Researcher: A tyrosine on one of the target's strands lies against the middle of the first helix of our 72-residue minibinder. The target is the cytotoxic translational repressor of a toxin-antitoxin stability system from Bacteroidota.

Target sequence: MSFEVVITPVFKKLFKKLTKKYPSLKNELEVLIEKLSEEPDFGIPLGQNLYKIRISISSKNRGKSGGARVISFMLRREEEVYLVYIYDKSELDNLTKDEINSIIIELGLK

Starting binder: QARRRERFRAMRNAFLLALRIVRLQIRRQAEKLRDGDDEDREKFRETLRMWEEMLREFRREFREFLEEAEEQ

Here is the predicted structure of the unmutated complex.
Amino acid sequence: MSFEVVITPVFKKLFKKLTKKYPSLKNELEVLIEKLSEEPDFGIPLGQNLYKIRISISSKNRGKSGGARVISFMLRREEEVYLVYIYDKSELDNLTKDEINSIIIELGLK
Amino acid sequence: QARRRERFRAMRNAFLLALRIVRLQIRRQAEKLRDGDDEDREKFRETLRMWEEMLREFRREFREFLEEAEEQ
């Protein structure tokens, strides 16, 4: 039995914007969705069932580094993974562990 | 019923997390605009406008999400 991967409205809007800039992200997301359906805890654990996942951006022509990052929220009992956020590392400073913890605490996420 | 409540909670948490991240990015870009090089100033300003527009859009979408959930 595989996990259901749920695309949140926020992720969808961010993803559409990024794919206009980096069309290769569409294929990378399809691969990630298949991966997550079989391995729902894939990525770097951030605590509270949140994970940070790196996606390559294959259309980097001028030495642009970092790729994209996806934040996921995994509900093991419900067998669901929510794609919450996506960003281009080169346009956004990486989220630190302390920043993630502060946000989780402020929001009361469990 | 319980599954529906958990999906609502997950979606609400996704909106809240995204809104907090966008506000963090707005703060960071504003700091870069204050402290940054003149060479990159317009780039930081444009990026800040993008994040501010995104914050307004996400707030509207979150409000609509909450209103739809209450109607059900």

That tyrosine is Y85. Its neighbour V84 touches binder A14. What does A14W do?

Modeller: Every structure and change in binding I describe is a prediction, not a measurement. Compared with the template, meaning the best design so far, this candidate is expected to be a much weaker binder. It has no reliable docked position, suggesting that tryptophan's rigid rings cannot fit here.

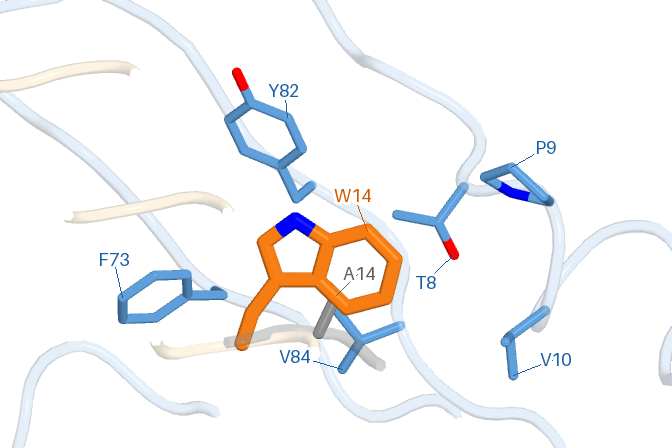
A14W near target F73, Y82 and V84, with the old side chain gray, the new one orange and target residues blue. These views use one predicted model apiece and draw its polar contacts as dashes; the text goes by what most predictions agree on, which may be fewer bonds.

Researcher: One turn along, binder L17 touches target V84 and I103. What about L17W?

Modeller: The modelled interaction gets much weaker. No convincing complex emerges, probably because tryptophan crowds the space between the target's strand and helix.

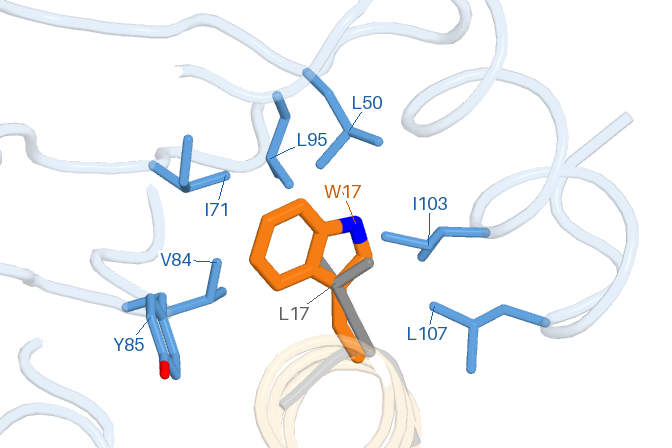
L17W near target L50, V84 and I103.

Researcher: On the binder's second helix, F58 meets target V10, K13 and L14. And F58L?

Modeller: Expect a weaker binder. Leucine reaches only V10, and binder R7 stops resting against target E80. In this template, the smaller side chain seems to cover less of the target helix.

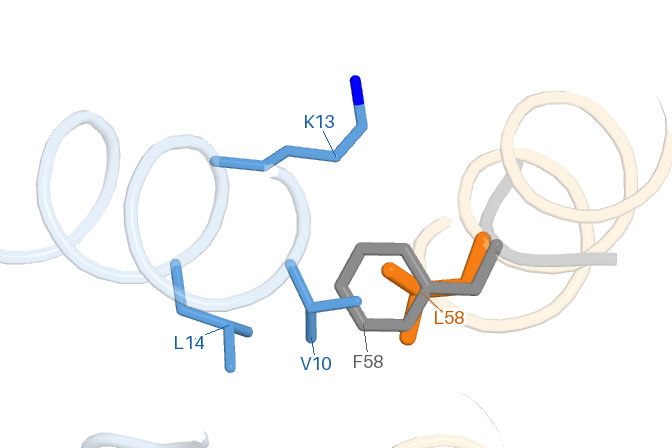
F58L beside target V10, K13 and L14.

Researcher: Binder I21 touches target Y85 and L95, while Q25 and W51 touch target L92. How do I21V, Q25W and W51F fare together?

Modeller: The modelled interaction becomes much weaker. The binder's placement is uncertain, and no single replacement can be blamed.

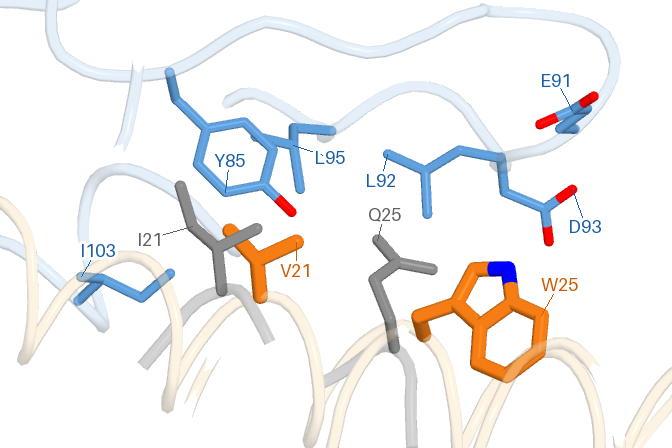
I21V and Q25W, overlaid on the earlier pose, near target Y85, L92 and L95.

Researcher: What about I21L alone, at that contact with target Y85 and L95?

Modeller: This candidate is expected to be a stronger binder and becomes the template. Leucine keeps both contacts, and binder V22 now reaches Y85. Moving the branch away from the backbone may let the helix settle more snugly.

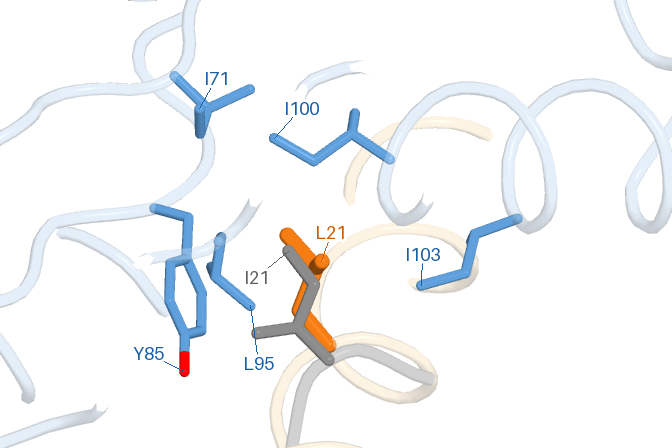
I21L near target Y85, L95 and I103.

Researcher: Binder E57, on the second helix, forms a salt bridge with target K13. What follows from E57M?

Modeller: A much weaker modelled interaction. Methionine touches K13 but cannot pair with its charge, which is the likely cost. Binder L16 also loses target L107.

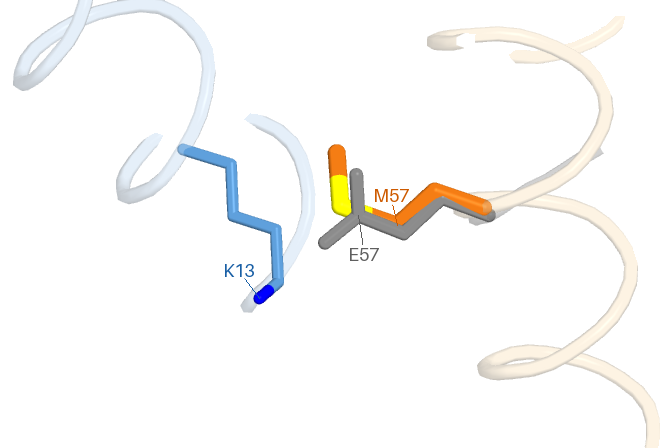
E57M beside target K13.

Researcher: Binder Q25 rests against L92 in a target loop. How does Q25H do?

Modeller: The modelled interaction gets stronger, so the template takes this replacement. Histidine retains L92, touches target E91 and hydrogen-bonds to Y85. Its compact, polar ring probably suits a spot offering both a hydroxyl and a nonpolar surface.

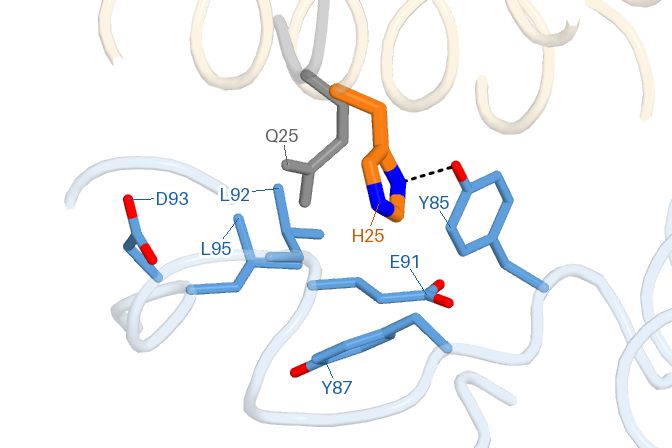
Q25H near target Y85, E91 and L92.

Researcher: Binder L21 lies against target Y85 and L95. What happens with L21R?

Modeller: That is expected to be a much weaker binder. It finds no dependable arrangement on the target, plausibly because a charge is costly to bury among hydrophobic side chains.

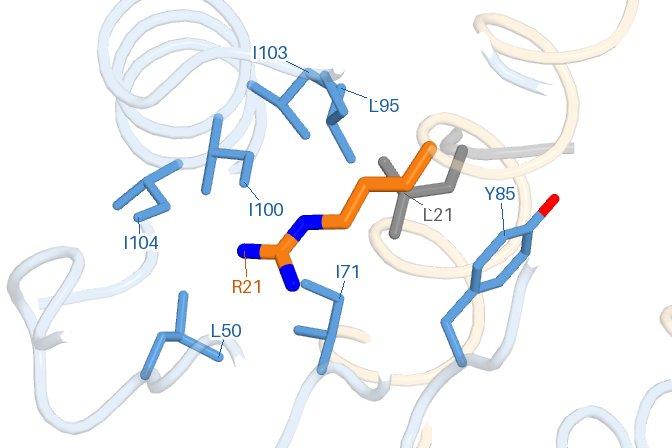
L21R, overlaid on the earlier pose, near target Y85, L95 and I100.

Researcher: Consider R3S, A14M and A18G together. In the template, R3 has no steady partner, A14 only grazes target T8 and V84, and A18 touches target V10.

Modeller: The modelled interaction strengthens, and all three enter the template. S3 hydrogen-bonds to target E78, M14 nestles against target F73, Y82 and V84, and G18 makes only glancing contact. Binder E6 gains target L75 and escapes the like charge of E78. Binder R7 gains E78 but loses its salt bridge to target E4, and binder L16 loses target L107. Flexible methionine may fill space that tryptophan cannot, though no replacement can take the credit alone.

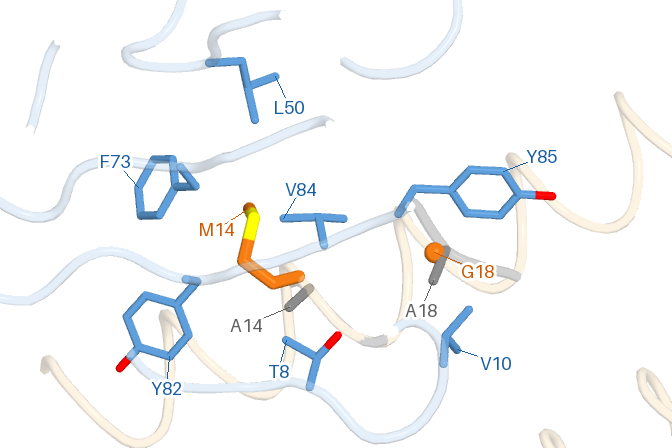
A14M and A18G near target V10, F73, Y82 and V84.

Researcher: Binder E6 touches target L75 and E78, N13 touches target L109, and L17 touches target L50 and V84. What of E6K, N13A and L17I?

Modeller: Together they give what is expected to be a weaker binder. K6 merely brushes E78, A13 keeps L109, and I17 meets target V84, I104 and L109. Binder S3 and R7 lose contacts around E78, which may outweigh packing gained elsewhere. The individual effects cannot be separated.

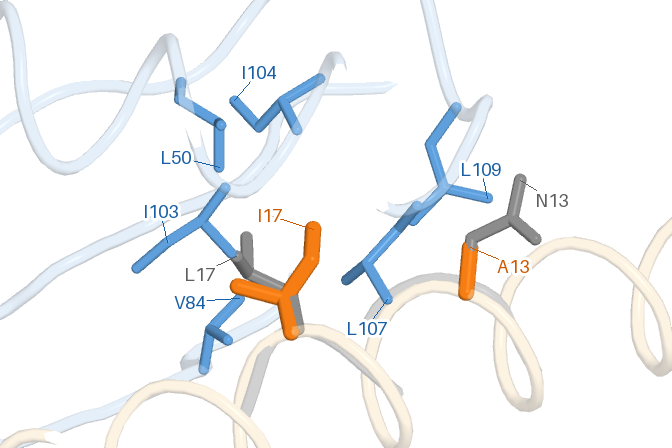
L17I and N13A near target L50, V84, I104 and L109.

Researcher: Binder G18 skims target V10, V84 and Y85. How about G18F?

Modeller: The modelled interaction is much weaker. No clear binding position remains. The helix probably passes close enough here to admit glycine or alanine but exclude a ring.

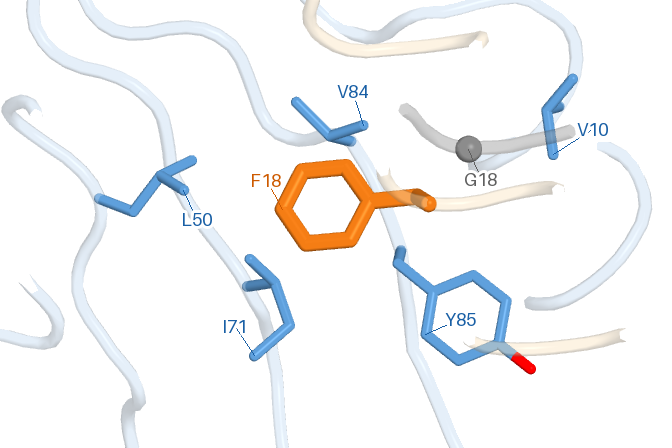
G18F near target V10, V84 and Y85.

Researcher: And E6Y, where the binder's glutamate touches target L75 and E78?

Modeller: Predicted binding is essentially unchanged, so the template keeps E6. Tyrosine lies against target R77 and E78, while binder R28 gains a hydrogen bond to the target's D93 backbone. It looks like an even exchange of contacts.

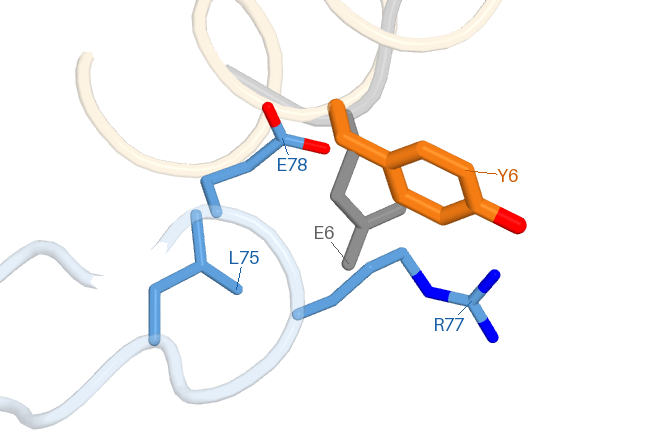
E6Y near target L75, R77 and E78.

Researcher: Binder A10 sits against target Y82. What does A10E do?

Modeller: It makes the modelled interaction much weaker. Glutamate meets target F73 and L75 instead, and binder E6 loses its packing and lies near the like charge of target E78. Added bulk and charge in a nonpolar patch probably displace this end of the helix.

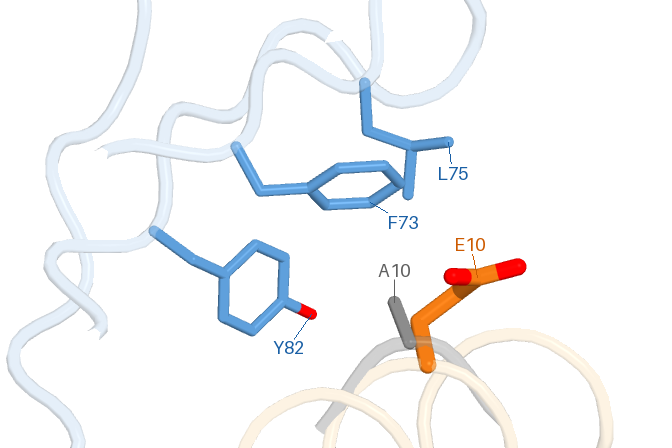
A10E near target F73, L75 and Y82.

Researcher: And the uncharged A10F, at the same contact with target Y82?

Modeller: This too is expected to be a much weaker binder. Phenylalanine touches target L75 in place of Y82, while binder S3 and E6 lose their hold on target E78. Both replacements are larger than alanine, so size is the likely shared problem.

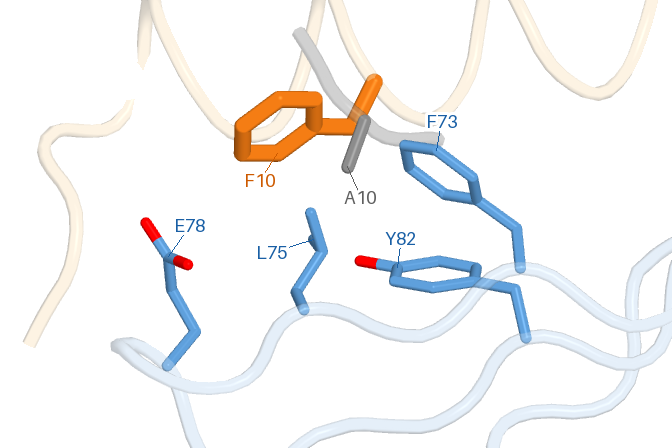
A10F near target F73, L75, E78 and Y82.

Researcher: Binder N13 touches L109 near the target's C-terminus. How does N13L fare?

Modeller: The modelled interaction weakens greatly. Leucine still touches L109 and some packing appears elsewhere, but binder S3, E6 and R7 lose contacts around target L75 and E78. The helix may shift, though the local contact does not explain the result.

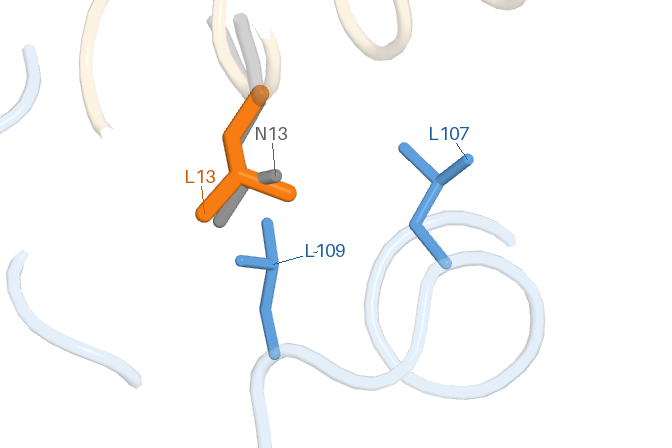
N13L beside target L107 and L109.

Researcher: In the current template, F58 touches target V10 and K13. What does F58L do here?

Modeller: Now it is expected to give a stronger binder, and the template adopts it. Leucine keeps both contacts, binder L19 gains target V10, and binder M50 loses target K17. Earlier, this replacement costs a contact with target L14, which F58 no longer makes. The intervening replacements may have reseated the binder so that leucine fits.

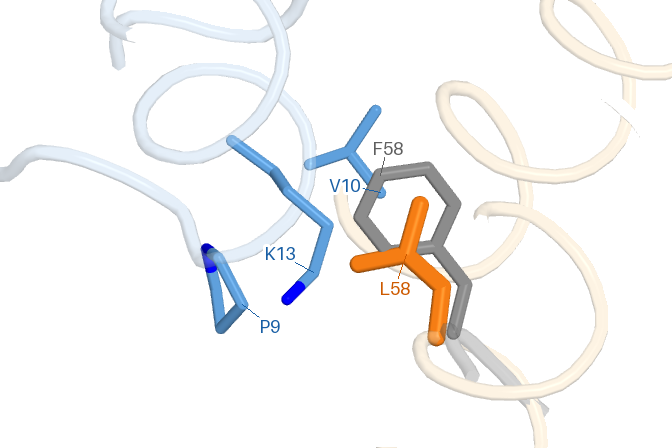
F58L near target P9, V10 and K13.

Researcher: Which design is best overall?

Modeller: That candidate, carrying R3S, A14M, A18G, I21L, Q25H and F58L. It is expected to be a much stronger binder than the starting design, and its interface is predicted with confidence.

Final sequence: QASRRERFRAMRNMFLLGLRLVRLHIRRQAEKLRDGDDEDREKFRETLRMWEEMLRELRREFREFLEEAEEQ

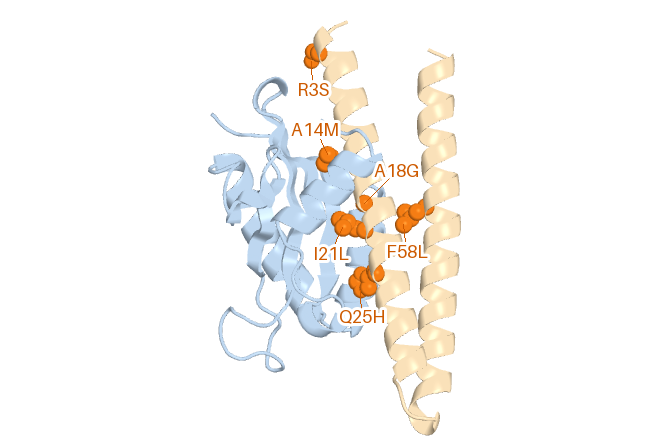
The whole final complex, with the target pale blue, the binder pale orange and side chains that differ from the start as orange spheres.

Researcher: What does this target want from a binder?

Modeller: The predictions favor a first helix with carefully sized hydrophobic side chains: M14 against target F73, Y82 and V84, L17 against target L50, V84 and I103, and L21 against target Y85 and L95. Binder H25 adds a hydrogen bond to Y85. Small residues are preferred at binder positions 10 and 18, and asparagine over leucine at 13. The support for S3, M14 and G18 applies only to the group.

On the second helix, the predictions favor an acidic residue at 57, pairing with target K13 alongside binder E61, and a hydrophobic residue at 58 whose best size depends on the surrounding design. They disfavor tryptophan at binder positions 14 and 17, bulk at 10 and 18, arginine at 21, and removing the charge at 57.